# Substitutions in a nanobody against a DUF1311 domain-containing protein

The target is a DUF1311 domain-containing protein from Salipiger sp. IMCC34102.

Target sequence: MVTSAAAQEVACSDPQTQTDMNICAAEAAARADDLLNAEWRVTQSFAKARGLGEVLLEAQRAWLGFRDAQCAAEAARYDGGSLQPLVHANCIERLTLRRTDDLRQFREP

Starting nanobody sequence: QVQLQESGGGLVQAGGSLRLSCVASGRTVSTDLMVWFRQAPGKERKFVAAILRSITYYAESVKGRFTISRDNAKNTVHLQMNSLKPEDTAVYYCHSLNFYLNEEYWGKGTQVTVSS

Co-folded model of the target and the binder:
């Protein structure tokens, strides 16, 4: 019954509830994390080969702390409801995709 | 660029009603998270209500009394405020956030004063 599950599952092109909105945003953030992790492996290897491995690792750790703090701050503007996780996940996705692009650019000539 | 213009504020007695409007120009905001915030004198700006598509969100202090709605044909968002209390006195700000475009905008605010 894969078709029935797909027909009954959250359609992320048109979510119908607060819960569905949050599920879809969390999935998008998780996909962004996957893309970042894939890019990190490539860019870290590039950096290590050039003696830049530790400097880039320090930058990545600082960036992770920044991402988490920034997205907590953005979500906190919306008092304690189910809107906070939505804003948080959208922020995580946005910053993570941007960092993935920045890492890609780091290894470009 | 988006400009947001609030209207409908004023002075009303406790128990009364007001309807705020926020008209957007520059682009359609039908896909934006549209938000009302309020700021009482000397206090921090606080979330009141939001609408994304047809899905609405409310602060606990206003649930059952306030209703947010949108009119996409007029690029407008409304806040119907019923059973007003003196603690609802604040400047009310319209705010838009587009997650896809990574844009946010603020209106200049409209004063709501509720007298006892």

Structures and binding effects alike are computed guesses from a prediction model, plausible but never measured. Residues are numbered sequentially along each chain, not by an antibody scheme.

## 1. V to F at position 35 and I to E at position 55

This double mutant was predicted to be severely damaging, so the parent was kept. In the parent, V35 in CDR1 lay at the margin of target Y78, while I55 in CDR2 packed against target Q16, T17, Q18 and M21. The model found no dependable placement for either new side chain. A likely reason is that E55 put a negative charge where a greasy side chain had been, though F35 may have contributed.

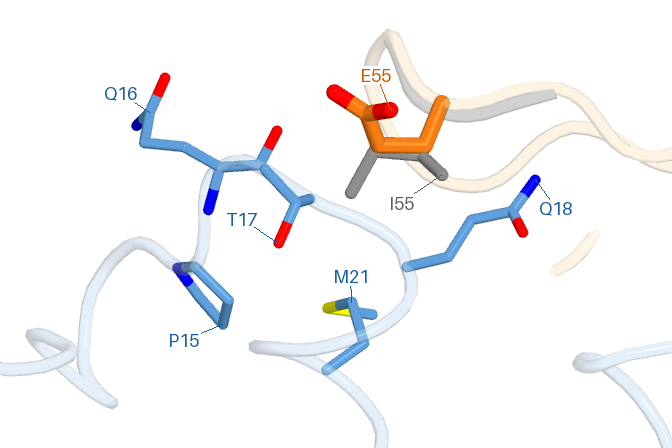
The I to E substitution at position 55, laid onto the parent's pose, with the old side chain gray, the new one orange, and target residues including Q16, T17, Q18 and M21 blue. Throughout, dashed lines are the polar contacts of just the one model drawn; the text follows the consensus of the predictions, so the two can differ.

## 2. V to I at position 35

Alone, this substitution was also predicted to be strongly damaging, and V35 stayed. I35 did pack against target Y78, which V35 had only grazed, and Y57 of the binder gained contact with target S82. In exchange, the binder's H95 lost its hydrogen bond to Y78. The extra bulk in CDR1 was probably unwelcome next to Y78, even though it added contact.

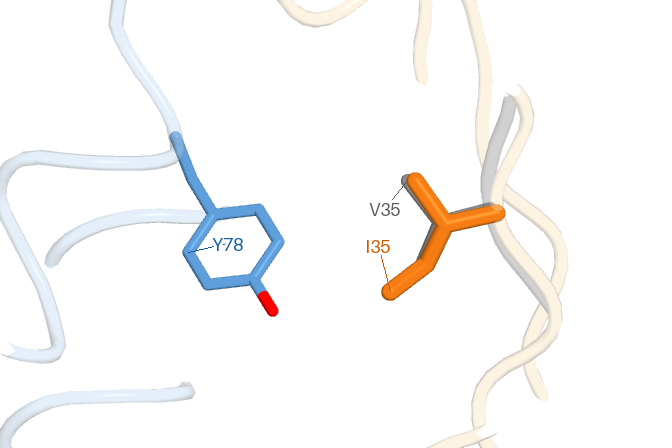
The V to I substitution at position 35, beside target Y78.

## 3. V to G at position 35 and L to K at position 52

Together these substitutions were predicted to be tolerated, with no clear change, and the parent was retained. G35 made no lasting contact with the target. In CDR2, K52 still packed against target M21, as L52 had, perhaps through the greasy part of its long side chain. R53 gained packing on target P15, while H95 again lost its hydrogen bond to Y78. That loss therefore cannot by itself account for the damage seen with I35.

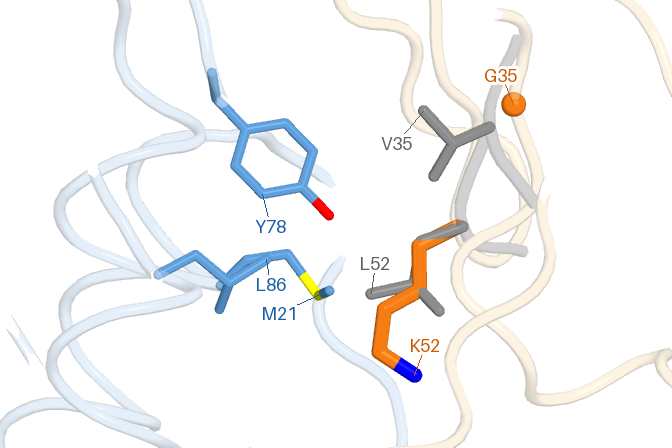
The L to K substitution at position 52 and V to G at position 35, with target M21, Y78 and L86.

## 4. L to I at position 33 and H to M at position 95

This mutant was predicted to be damaging, and neither substitution was adopted. L33 in CDR1 had packed against target L83; I33 held no steady contact. In CDR3, H95 had made a hydrogen bond to target Y78, which M95 replaced with only slight contact. Methionine's nonpolar side chain cannot replace that bond, a plausible part of the loss, but the two changes were not separated. New packing of Y57 on target S82 did not compensate.

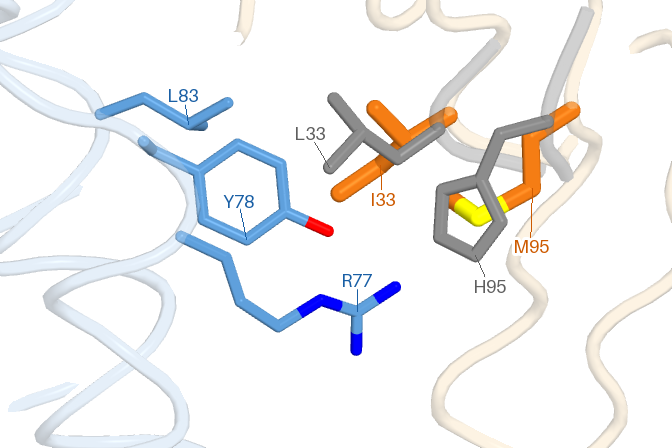
The L to I substitution at position 33 and H to M at position 95, with target R77, Y78 and L83.

## 5. I to R at position 55 and T to N at position 56

The pair was predicted to be severely damaging, leaving the parent in place. In the parent, I55 packed against target Q16, T17, Q18 and M21, and the backbone of T56 made a hydrogen bond to Q18. Neither replacement could be placed with any certainty. Exchanging a greasy side chain for a positively charged one probably hurt at position 55, but N56 could share the blame.

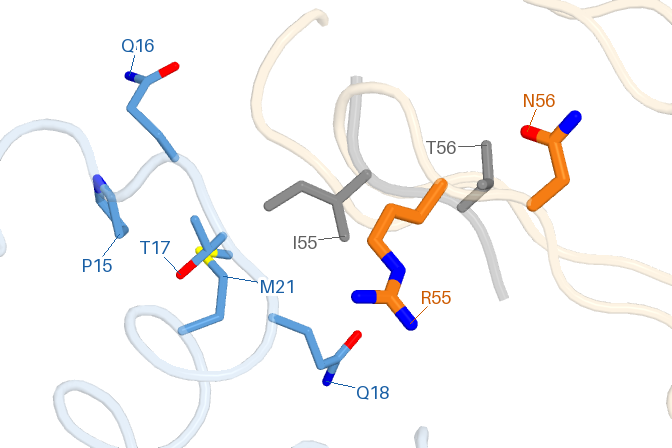
The I to R substitution at position 55 and T to N at position 56, with target P15, Q16, T17, Q18 and M21.

## 6. L to A at position 52 and L to E at position 97

A large loss was predicted for this mutant, and both leucines remained. L52 had packed on target M21, and L97 in CDR3 had lain near target Y78 with little contact. The model was too unsure of the mutant to show what replaced them. A52 offers less greasy surface and E97 adds a charge; either could plausibly have contributed.

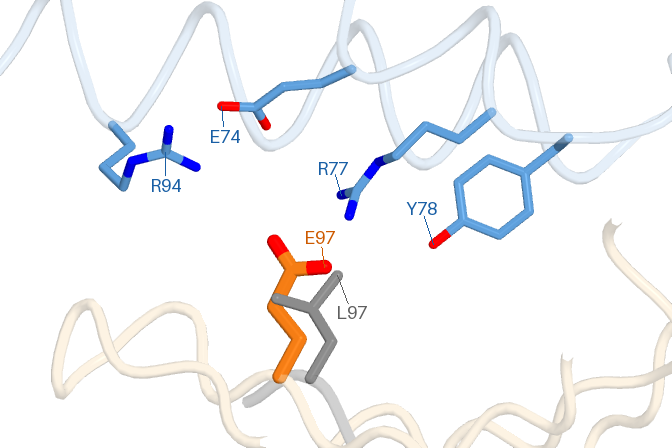
The L to E substitution at position 97, with target E74, R77, Y78 and R94.

## 7. R to P at position 53 and Y to A at position 57

These CDR2 substitutions were predicted to be strongly damaging together, and the parent carried on. R53 had made a hydrogen bond to the backbone of target S13 and a salt bridge with target D14. Y57 had packed against target Q18 and L83. Proline cannot supply arginine's charge, and alanine lacks tyrosine's aromatic ring. Either loss might explain the result, but the modelled position was too uncertain to apportion it.

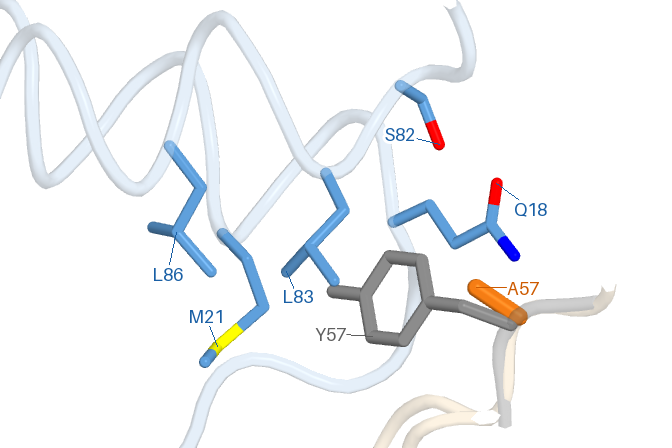
The Y to A substitution at position 57, laid onto the parent's pose, with target Q18, M21, S82, L83 and L86.

## 8. L to H at position 33 and A to S at position 50

This mutant was predicted to be far worse than the parent, which was kept. L33 had packed on target L83, and A50 in CDR2 had touched the same leucine lightly. Both substitutions brought polarity to a greasy neighbor, a probable disadvantage. No reliable new contacts emerged, and the pair does not show which change mattered more.

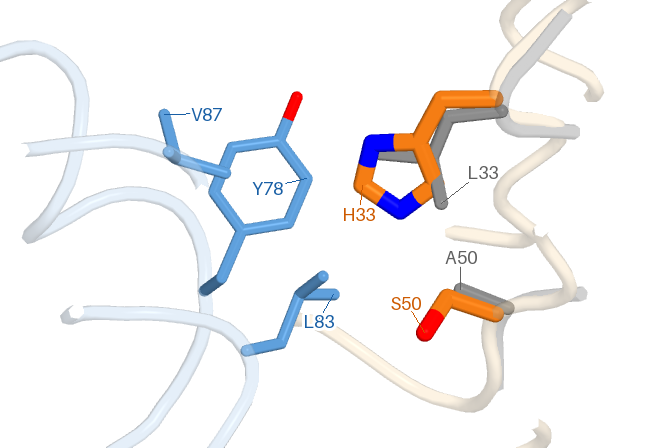
The L to H substitution at position 33 and A to S at position 50, laid onto the parent's pose, with target Y78, L83 and V87.

## 9. F to M at position 99

This single substitution was predicted to be tolerated, with little difference from the parent, and it was not carried forward. F99 in CDR3 had packed against target V87 and N90. M99 kept both contacts and added packing on target L86. Methionine is also large and greasy, which probably explains why the exchange cost little.

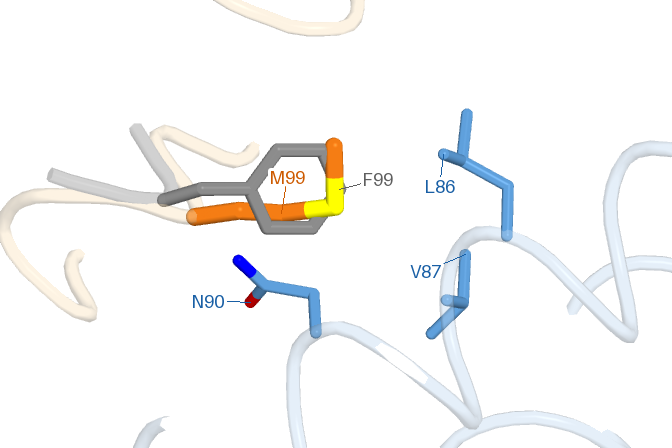
The F to M substitution at position 99, with target L86, V87 and N90.

## 10. Y to P at position 57 and F to N at position 99

This combination was predicted to be severely damaging, so Y57 and F99 stayed. Y57 had packed on target Q18 and L83, and F99 on target V87 and N90. The mutant removed an aromatic side chain from each place, which likely weakened both contact areas. Its own position on the target was left unresolved, so the share of each substitution is unknown.

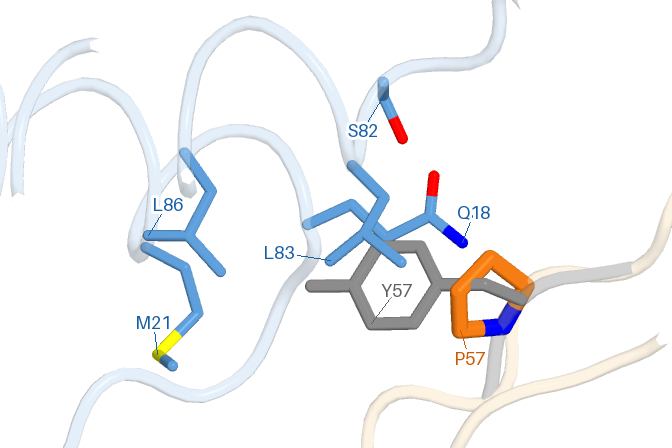
The Y to P substitution at position 57, laid onto the parent's pose, with target Q18, M21, S82, L83 and L86.

## 11. N to G at position 102

This substitution was predicted to be advantageous, and G102 was carried forward in the new parent. N102 in CDR3 had packed against target R94 and made a hydrogen bond to it. G102, with no side chain beyond hydrogen, left only a glancing contact. The listed contacts therefore do not explain the gain: the interface lost interactions here, yet the prediction improved.

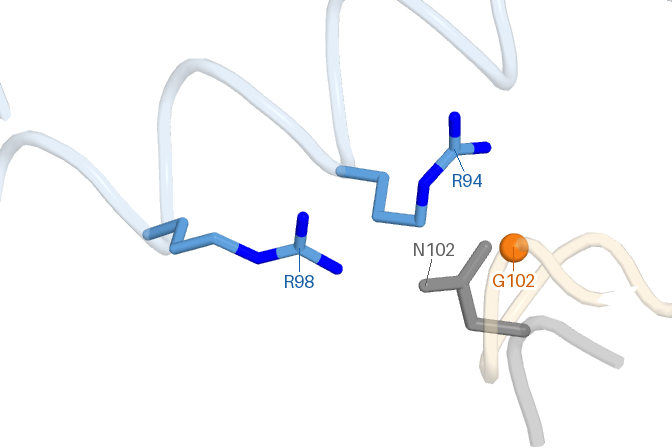
The N to G substitution at position 102, with target R94 and R98.

## 12. I to K at position 55 and G to W at position 102

Against the G102 parent, this mutant was predicted to be strongly damaging, and both substitutions were dropped. K55 kept packing on target M21 and made a hydrogen bond to the backbone of Q16, but lost the packing of I55 on Q16, T17 and Q18. W102 packed on target R94. Y57 gained a hydrogen bond to Q18, while L52 lost M21, the backbone of T56 lost its bond to Q18, and F99 lost L86. A charged side chain among greasy contacts is one likely cause; W102 may be another.

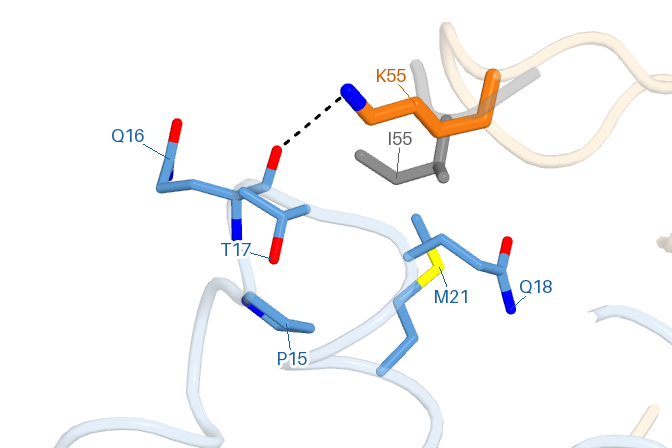
The I to K substitution at position 55, with target P15, Q16, T17, Q18 and M21.

## 13. L to Y at position 52 and L to T at position 101

This pair was predicted to be advantageous, and Y52 and T101 joined G102 in the parent. Y52 kept the packing on target M21 that L52 had provided. In CDR3, L101 had only grazed target R94 and R98, whereas the backbone of T101 made a hydrogen bond to R98. That added bond may have helped, but the two substitutions were never tested apart.

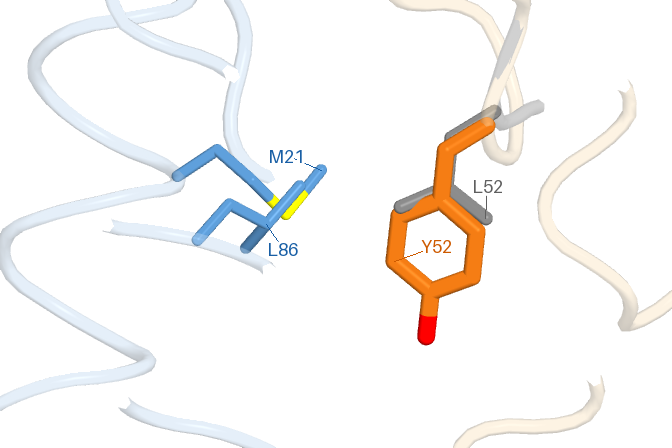
The L to Y substitution at position 52, with target M21 and L86.

## 14. R to Q at position 53

Alone, this substitution was predicted to be tolerated, leaving binding about level, and R53 was retained. In the current parent, R53 made a hydrogen bond to the backbone of target S13 and packed on target M21; its earlier salt bridge with D14 was no longer present. Q53 kept the M21 packing but lost the bond to S13. The arginine's positive charge thus seems dispensable here.

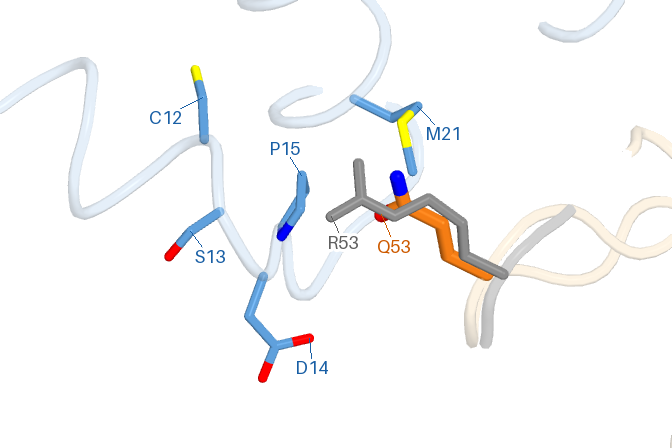
The R to Q substitution at position 53, with target C12, S13, D14, P15 and M21.

## 15. L to I at position 97 and G to A at position 102

This CDR3 mutant was predicted to be damaging, and L97 and G102 stayed. L97 had brushed target Y78 and V87; I97 brushed R77 and Y78 instead. A102 packed on target R94, where G102 had made only light contact. Y52 also gained packing on L86, but the backbone of T101 lost its hydrogen bond to R98. That loss may have outweighed the new packing, although the cause cannot be assigned to one substitution.

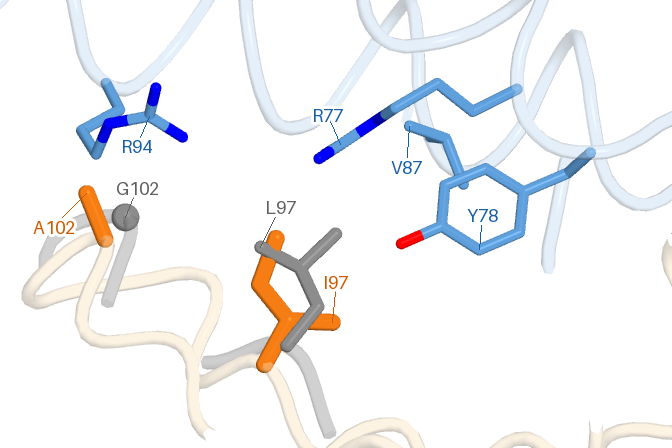
The L to I substitution at position 97 and G to A at position 102, with target R77, Y78, V87 and R94.

## 16. A to T at position 50 and E to Q at position 104

A severe loss was predicted for this pair, and the parent was unchanged. A50 had touched target L83 lightly, while E104 in CDR3 had formed a salt bridge with target R77. Glutamine is neutral, so it cannot restore that charge pairing, which probably contributed. T50 is also bulkier than alanine, and the mutant's placement was too unclear to separate the effects.

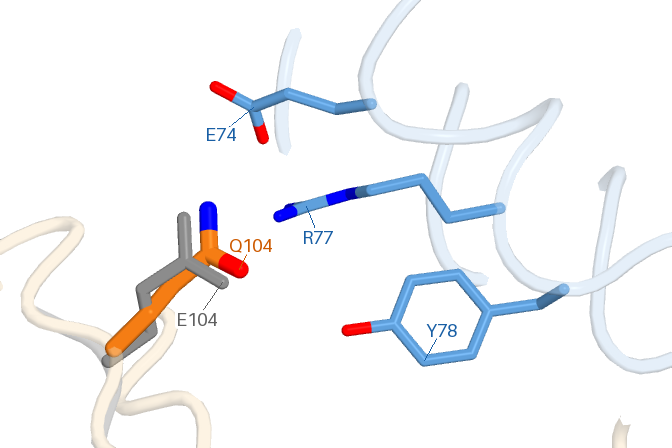
The E to Q substitution at position 104, laid onto the parent's pose, with target E74, R77 and Y78.

## 17. Y to F at position 52 and Y to V at position 57

These CDR2 substitutions were predicted to be strongly damaging together, and both tyrosines remained. Y52 had packed on target M21, and Y57 on target Q18, S82, L83 and L86. F52 preserved an aromatic ring, whereas V57 was smaller and had none. The loss at position 57 is therefore the likelier culprit, but no trustworthy mutant contacts were available to confirm it.

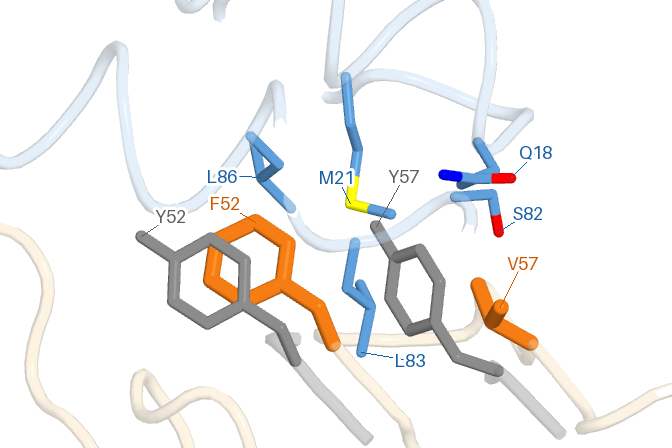
The Y to V substitution at position 57 and Y to F at position 52, with target Q18, M21, S82, L83 and L86.

## 18. Y to W at position 57 and Y to R at position 100

This mutant was predicted to be advantageous, and W57 and R100 entered the parent. W57 kept the packing of Y57 on target Q18, L83 and L86, and exchanged its packing on S82 for a hydrogen bond. R100 in CDR3 retained a light contact with target R94 but lost the one with R98. A large aromatic side chain that can also hydrogen-bond probably suited position 57, though R100's separate effect is unknown.

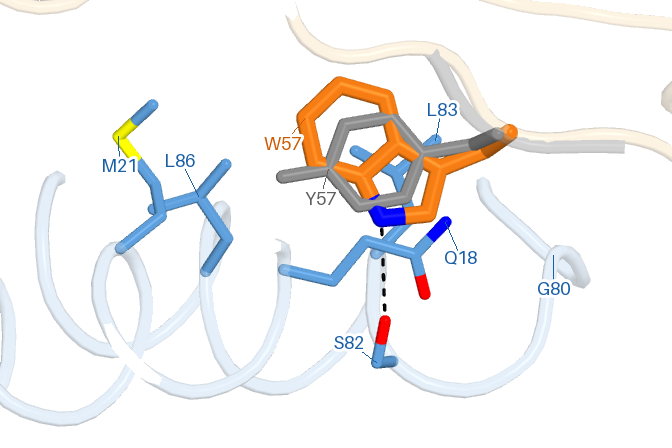
The Y to W substitution at position 57, with target Q18, M21, G80, S82, L83 and L86.

## 19. L to A at position 33 and V to A at position 35

This CDR1 mutant was predicted to be damaging, so L33 and V35 were kept. L33 had packed on target Y78 and L83, and V35 on Y78; neither alanine made steady contact. Elsewhere, I55 lost Q16, the backbone of T56 lost its bond to Q18, and H95 lost its bond to Y78. F37 gained packing on R77, F47 on Y78, and R53 on M21. The smaller side chains probably gave up too much greasy contact for these gains to repay.

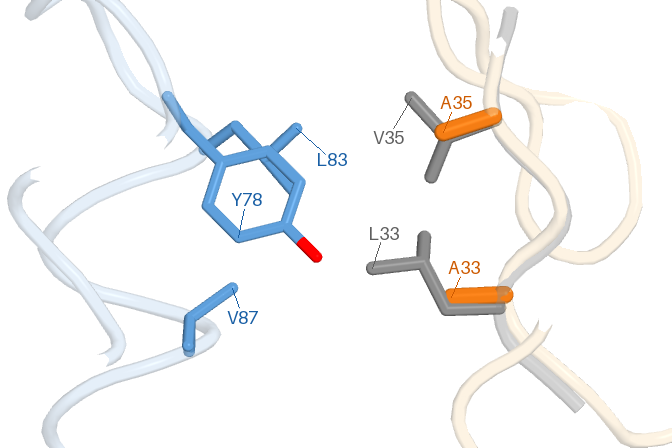
The L to A substitution at position 33 and V to A at position 35, with target Y78, L83 and V87.

## The best design and what this target wants

The best design was the parent left standing after the CDR1 mutant. It carried Y52, W57, R100, T101 and G102, and was predicted to bind far better than the starting nanobody.

Final nanobody sequence: QVQLQESGGGLVQAGGSLRLSCVASGRTVSTDLMVWFRQAPGKERKFVAAIYRSITWYAESVKGRFTISRDNAKNTVHLQMNSLKPEDTAVYYCHSLNFRTGEEYWGKGTQVTVSS

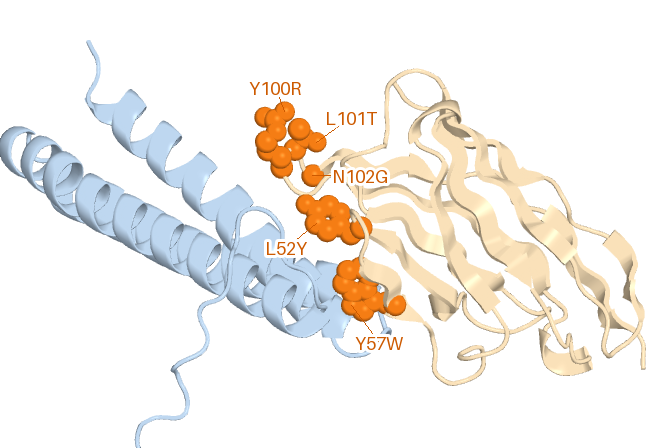
The whole final complex, with the target pale blue, the binder pale orange, and side chains that differ from the start shown as orange spheres.

The predictions favor a greasy CDR2 contact at position 55, where I55 met target Q16, T17, Q18 and M21. E, R and K all appeared in strongly damaging mutants, though always beside another substitution. Position 57 favors a large aromatic side chain facing target Q18, L83 and L86: W57 arrived in an improved pair, while A, P and V accompanied large losses. At position 52, tyrosine suits packing on M21, but its own contribution was not isolated.

In CDR1, the predictions favor keeping L33 and V35 near target Y78 and L83. I35 was damaging by itself, and although G35 was tolerated beside K52, that does not make position 35 a place for added bulk.

In CDR3, a large greasy side chain fits position 99, where methionine could stand in for phenylalanine. G102 was better than N102 on its own, for reasons the contacts do not reveal, and the mutants with A102 or W102 fared worse. Keeping H95 near Y78 and E104 opposite R77 also looks prudent, although their replacements were tested only in pairs. R53 is more negotiable, since glutamine alone was tolerated.

Overall, the predictions favor greasy and aromatic contacts across CDR1 and CDR2, with a negative charge for R77. They advise against charge at position 55, small side chains at position 57, and extra bulk at position 35.